# Designing a minibinder against a HIT domain-containing protein

The target is a HIT domain-containing protein, or possibly one domain of it: MVNFLRAPKKSIIYEDDILYVCLAKKPIAVGHTIVVFKQDVSDLSKLPDRDYDYLMDTVFATRNGLMKTLKVKKVYLVYMDETKHVHWHLIPRYKEKGFDVFKKASDILQDFSLADKIKKNLVFIKDERF

The starting binder has 65 residues: MVEFTPELVERIKEKFPHFADLAERLADGEKMSGEINLMYADAATFVDLDDPDGQAFVKFIDQQR

Predicted structure:
Amino acid sequence: MVNFLRAPKKSIIYEDDILYVCLAKKPIAVGHTIVVFKQDVSDLSKLPDRDYDYLMDTVFATRNGLMKTLKVKKVYLVYMDETKHVHWHLIPRYKEKGFDVFKKASDILQDFSLADKIKKNLVFIKDERF
Amino acid sequence: MVEFTPELVERIKEKFPHFADLAERLADGEKMSGEINLMYADAATFVDLDDPDGQAFVKFIDQQR
Repeated sequence: MVNFLRAPKKSIIYEDDILYVCLAKKPIAVGHTIVVFKQDVSDLSKLPDRDYDYLMDTVFATRNGLMKTLKVKKVYLVYMDETKHVHWHLIPRYKEKGFDVFKKASDILQDFSLADKIKKNLVFIKDERF
Repeated sequence: MVEFTPELVERIKEKFPHFADLAERLADGEKMSGEINLMYADAATFVDLDDPDGQAFVKFIDQQR
């Protein structure tokens, strides 16, 4: 696995030719989800406009799917460029006070059944606008 | 406790090139405030944990939190 970020198949919520959506294996909150662009593009600023639009539409659909599936009112979106490969973290917040959700630690995720539940609520992924 | 030897660091950089900068920064003792849990989530999710070097890397990051 030399040149490519890859998530375990059981963590996959949605996948097509351009991107995939997966559960984080070391979640900081229940439902911590990652949207990953498949091509090895190092930063958002280097995406063609159409790819950026589709990526952000997928992030939005995923955020809505998380809110519906998990009954949460807040999902934080985090972009970091340390890996030089475009991806977004989506982090549900439950009863934590503000940004305390980012201070949490967890064990490696063992039960991936939430992936199918979230998938059922991703209506925008199948929109053929792109 | 995982020892983060120079030899392990070089194998991580070769096997998991998207984590090369992170591996070097951790080997140099850099403290990552605020974001370490998200970097941990990235590594645990995308590094091949069937590879012992991947396991060692993720465990070392866990030790830094």

The binder's third helix lies across target strands bearing I34, V78, H87 and H89, with K26 and F102 bordering the site. A binder loop meets the target's N-terminal stretch around L5. All structures and binding effects here are model predictions, so experiments might show otherwise.

Substitutions always name binder residues. Each candidate is built on the baseline, the best design so far, and replaces it only by improving on it.

1. H18K/R25F/Y40R. Binder H18 touches target F4, L5 and H85 and hydrogen-bonds to D40 and the T83 backbone. Binder R25 grazes target E82, while Y40 packs against and hydrogen-bonds to target K26. With these installed, the binder is predicted to prove far inferior. No reliable pose emerges, but arginine beside K26 could be repulsive.

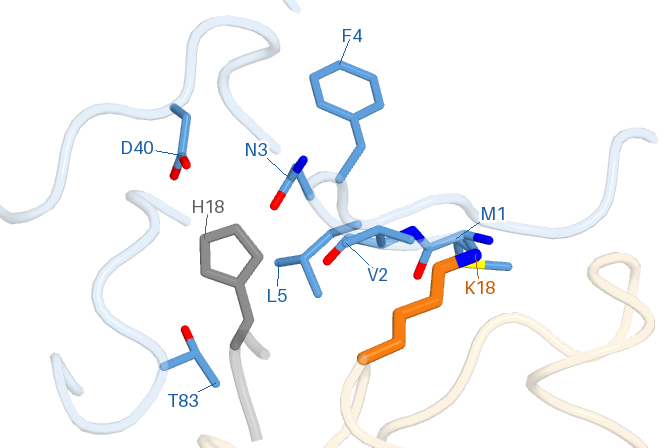
H18K laid onto the baseline pose near target F4, L5 and D40, with the old side chain gray, the new one orange and target residues blue, as in all close-ups. Throughout, dashed lines are the polar contacts of just the one model drawn; the discussion ignores those that don't recur across predictions.

2. D48W. This loop aspartate has no stable contact with the target. As long as D48W is included, the binder should track the baseline closely in the model. Tryptophan reaches target M1 and R6, and other contacts form, but binder H18 and F46 lose target L5. The changes may cancel, and the baseline stays.

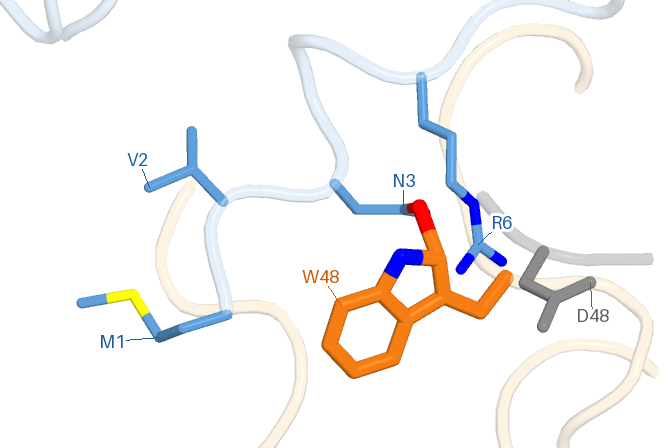
D48W beside target M1, V2, N3 and R6.

3. D42V. Binder D42, in the third helix, hydrogen-bonds to target H87 and H89. Once D42V is made, the binder is expected to grip more loosely than the baseline. Its placement is uncertain, but valine's side chain cannot hydrogen-bond to either histidine, a likely cost.

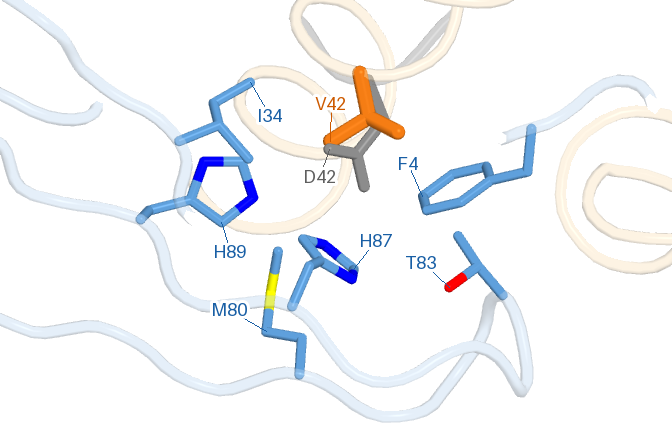
D42V near target H87 and H89.

4. E14K/A41D/F46G. Binder E14 makes no lasting contact, A41 skims target A24, K26, H32 and H89, and F46 rests on target L5, A7, Y20, I34 and V36. This variant loses much of its predicted affinity and has no dependable pose. Removing the ring from that hydrophobic patch is a plausible cause, though it is not tested alone.

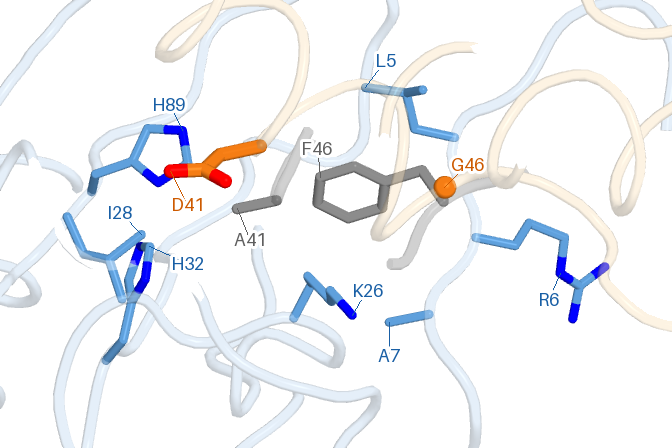
F46G and A41D laid onto the baseline pose, near target L5, A7, K26 and H89.

5. Y40H. The binder's tyrosine lies against target K26 and hydrogen-bonds to it. Under Y40H, the modelled interaction is strongly disfavoured. The new contacts cannot be read, but tyrosine's larger ring probably supports the long lysine side chain better than histidine does.

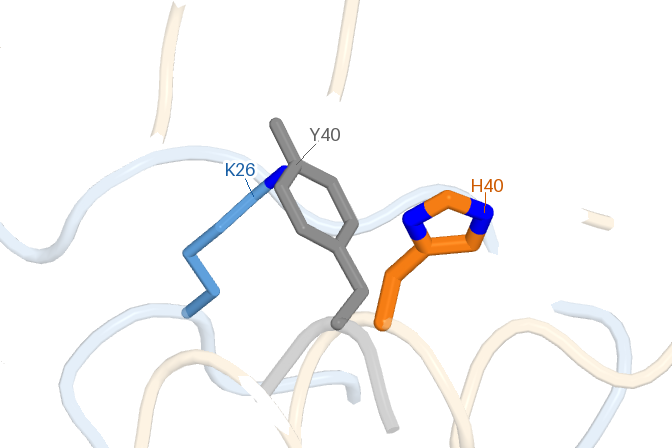
Y40H beside target K26.

6. D42I. The aspartate that engages target H87 and H89 becomes isoleucine. The prediction is that D42I weakens binding, with no trustworthy pose. As with valine, hydrophobic bulk seems a poor exchange for hydrogen bonds.

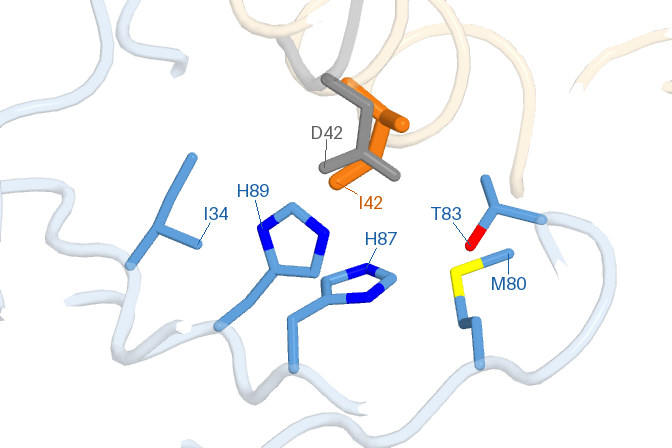
D42I near target I34, H87 and H89.

7. H18F/A41F/L49E. Binder H18 bonds to target D40 and T83, A41 lightly touches the surface around target H32, and L49 leans on target K25. With all three installed, the binder is predicted to prove inferior. Lost hydrogen bonds at 18 or crowding at 41 could contribute, but the uncertain pose leaves this open.

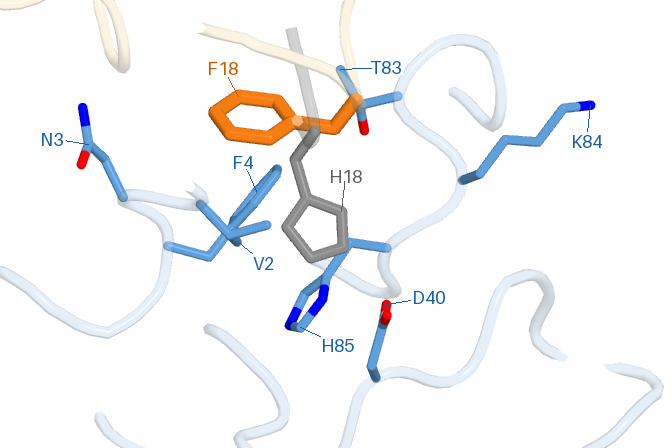
H18F near target F4, D40, T83 and H85.

8. K15W/P17V/T45Y. Binder K15 has no regular partner, P17 brushes target N3, and T45 touches target I34 while hydrogen-bonding to the K25 backbone. As long as these are included, the binder is expected to underperform the baseline badly. No clear pose results. Tyrosine may be too large for threonine's place, though the other substitutions could also matter.

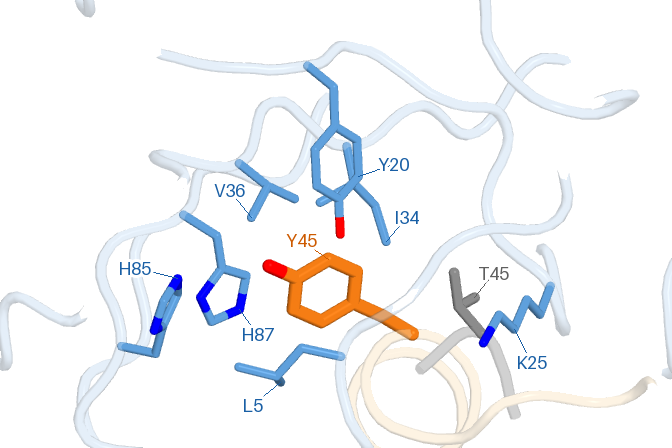
T45Y near target Y20, K25 and I34.

9. L38V. This third-helix leucine sits among target V78, M80, H89, I91 and F102. Once L38V is made, the modelled grip is about as tight as the baseline's. Valine keeps M80, H89 and F102 but gives up V78 and I91. Elsewhere, binder T45 packs against target K25 and D62 forms a salt bridge with target K26, perhaps compensating. Leucine is retained.

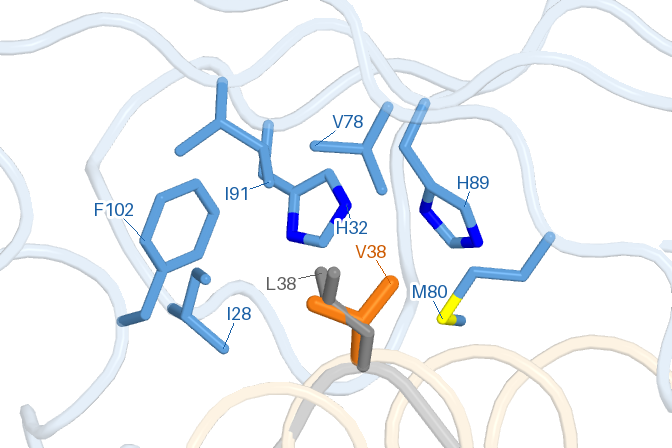
L38V among target V78, M80, I91 and F102.

10. H18F/L38M/D42N. Binder H18 bonds to target D40, L38 fills the pocket by target M80, and D42 engages the target histidines H87 and H89. The variant loses predicted affinity and lacks a convincing pose. Asparagine can hydrogen-bond but has no charge, which may matter, although the three effects cannot be separated.

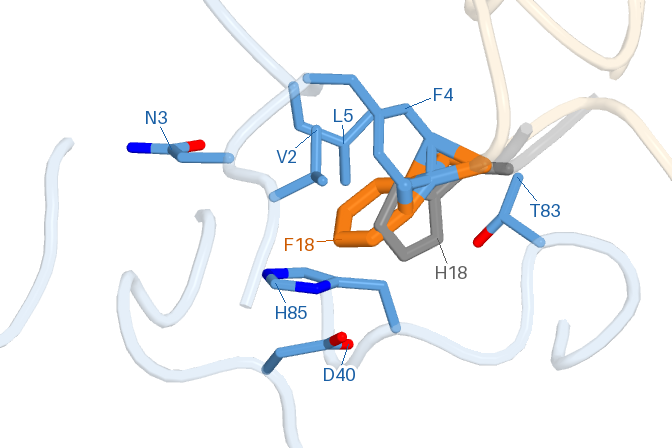
H18F beside target F4, L5, D40 and H85.

11. K15P/A41N/D48E. Binder K15 and D48 have no consistent partners, and A41 only grazes the target near K26 and H89. Under this combination, the computed interaction is disfavoured. With the pose unresolved, the cause could be proline disturbing the first helix or asparagine crowding position 41.

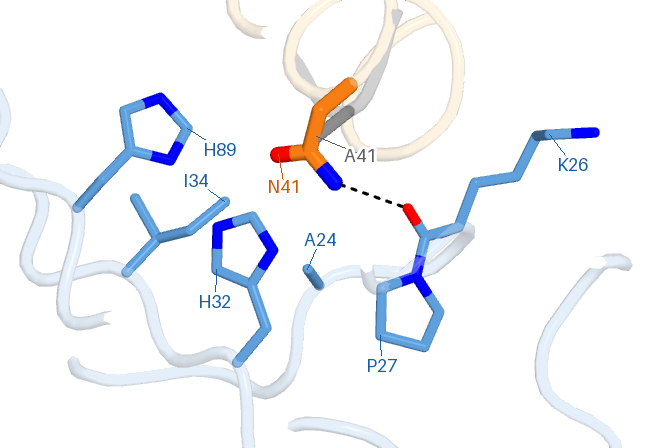
A41N near target A24, K26, H32 and H89.

12. D42E/F46L/L49K. Binder D42 bonds to target H87 and H89, F46 covers the patch around target L5, and L49 touches target K25. The model's guess is that this set weakens binding, and it offers no firm pose. Glutamate may overreach, leucine may cover too little, or lysine may repel K25.

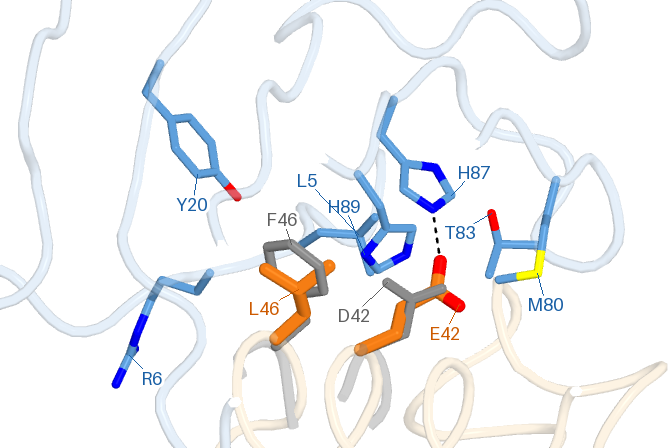
F46L and D42E near target L5, Y20, H87 and H89.

13. A41W. The binder's alanine makes only glancing contact with target A24, K26, H32 and H89. With A41W installed, the binder is predicted to prove inferior. It cannot be placed reliably, but the loss suggests that light contact here does not mean spare room.

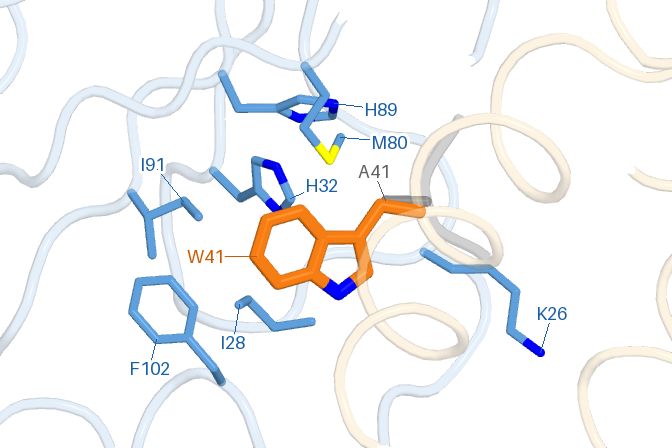
A41W near target K26, I28, H32 and H89.

14. L38F. Binder L38 occupies the pocket lined by target V78, M80, I91 and F102. As long as L38F is included, the binder is expected to underperform the baseline. The pose is in doubt, but since valine is tolerated, a rigid ring probably exceeds the available space.

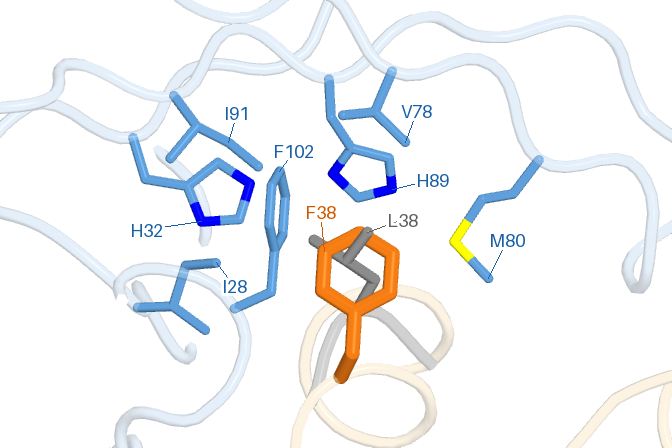
L38F among target V78, M80, I91 and F102.

15. L38A/M39A/D42L. Binder L38 fills that same pocket, M39 touches target M80 and E82, and D42 bonds to target H87 and H89. Once these are made, the predicted grip is looser than the baseline's, with no settled pose. Reduced packing and lost hydrogen bonds are both plausible causes.

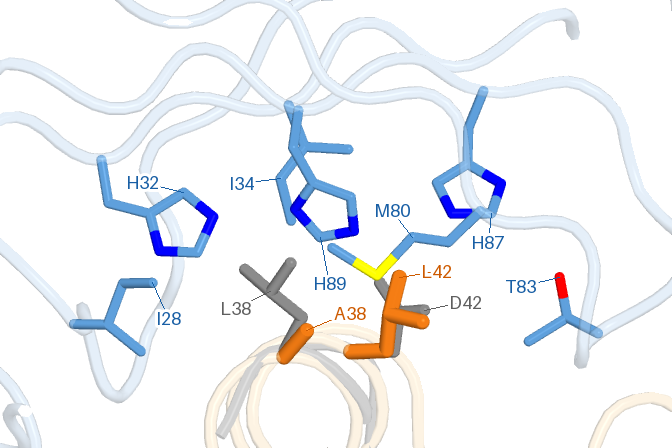
L38A and D42L near target I28, M80, H87 and H89.

16. K15Y/Y40Q/F46E. Binder K15 lacks a steady contact, Y40 lies against target K26, and F46 covers the hydrophobic patch around target I34 and V36. The variant suffers a large loss of predicted affinity, and its pose is unreliable. Losing the tyrosine may suffice, given Y40H, and a charge on that patch probably adds to the cost.

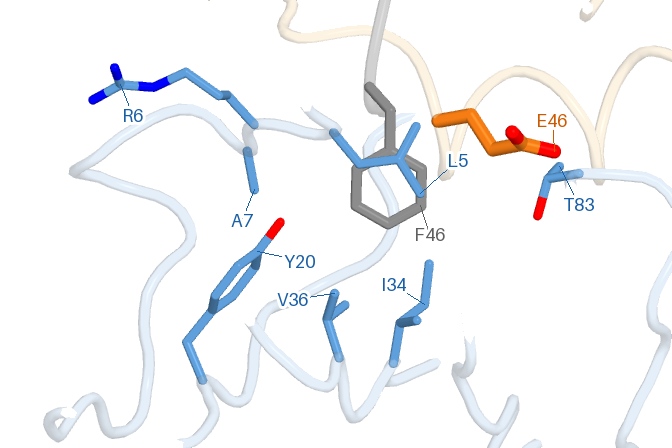
F46E laid onto the baseline pose near target L5, Y20, I34 and V36.

17. G34P. This glycine, early in the binder's third helix, has no stable target contact. Under G34P, the modelled interaction is strongly favoured, and this becomes the baseline. Proline packs against target F102. Binder D62 gains a salt bridge with target K26, though it also nears the like-charged target D107. That bridge appears with L38V too, without a net gain, so the likelier reasons are the F102 contact and proline stiffening the start of the helix.

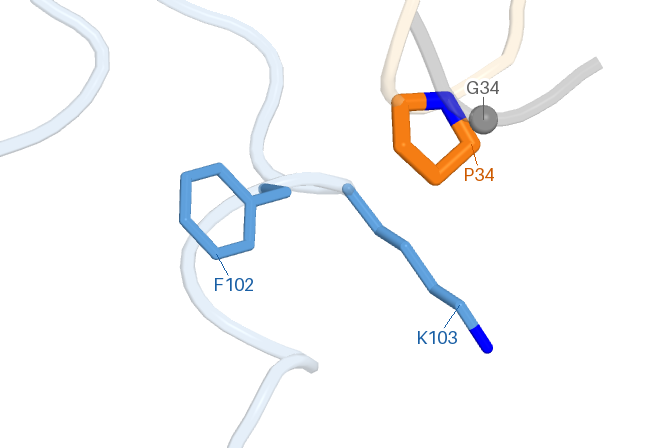
G34P beside target F102 and K103.

18. L38I/K59E/D62E. In the new baseline, binder L38 touches target V78, M80, H89 and F102. In the fourth helix, K59 has no steady partner, and D62 pairs with target K26 while lying near target D107. The prediction is that this set strengthens binding, so it is carried forward. Isoleucine adds target I28 and I91, and E62 keeps the salt bridge without the close approach to D107. E59 still has no lasting contact. Binder R65 regains target A105, while H18 loses its bond to the target T83 backbone and F46 loses target Y20. Fuller packing and less repulsion may both help, but no substitution is isolated.

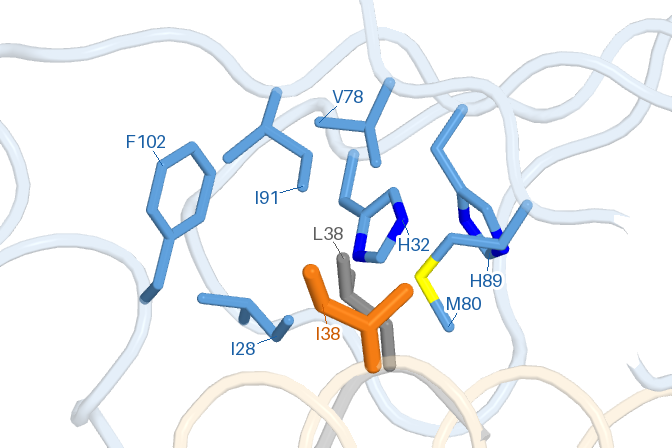
L38I among target I28, V78, I91 and F102.

The best design carries G34P/L38I/K59E/D62E and is predicted to bind far better than the start, with a confidently modelled interface: MVEFTPELVERIKEKFPHFADLAERLADGEKMSPEINIMYADAATFVDLDDPDGQAFVEFIEQQR

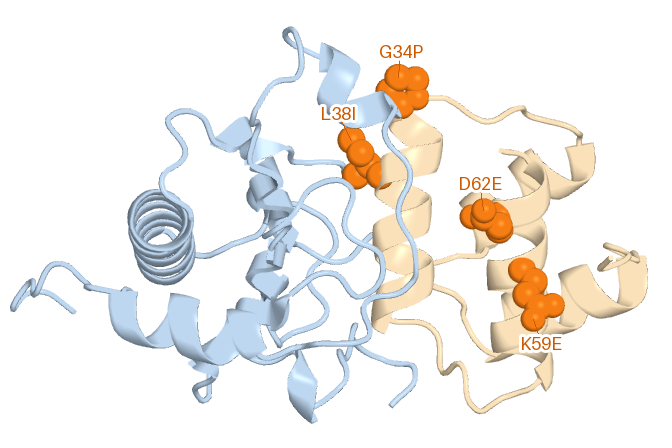
The final complex, with the target pale blue, the binder pale orange and side chains that differ from the start as orange spheres.

What does this target want? The predictions favour a third helix with proline at binder position 34 against target F102, and a medium, branched aliphatic residue at 38 in the pocket by target V78 and M80. They favour a small residue at 41, aspartate at 42 for target H87 and H89, and tyrosine at 40 against target K26. In the final model that tyrosine packs without its hydrogen bond, and an acid at binder 62 pairs with the same lysine.

Binder H18, T45 and F46 also look worth keeping, the first two for hydrogen bonds and the last for hydrophobic cover, though they are only ever changed in combinations. The predictions argue against large rings at 38 or 41, hydrophobic residues at 42 and replacing the tyrosine at 40, and they show no benefit from tryptophan at 48.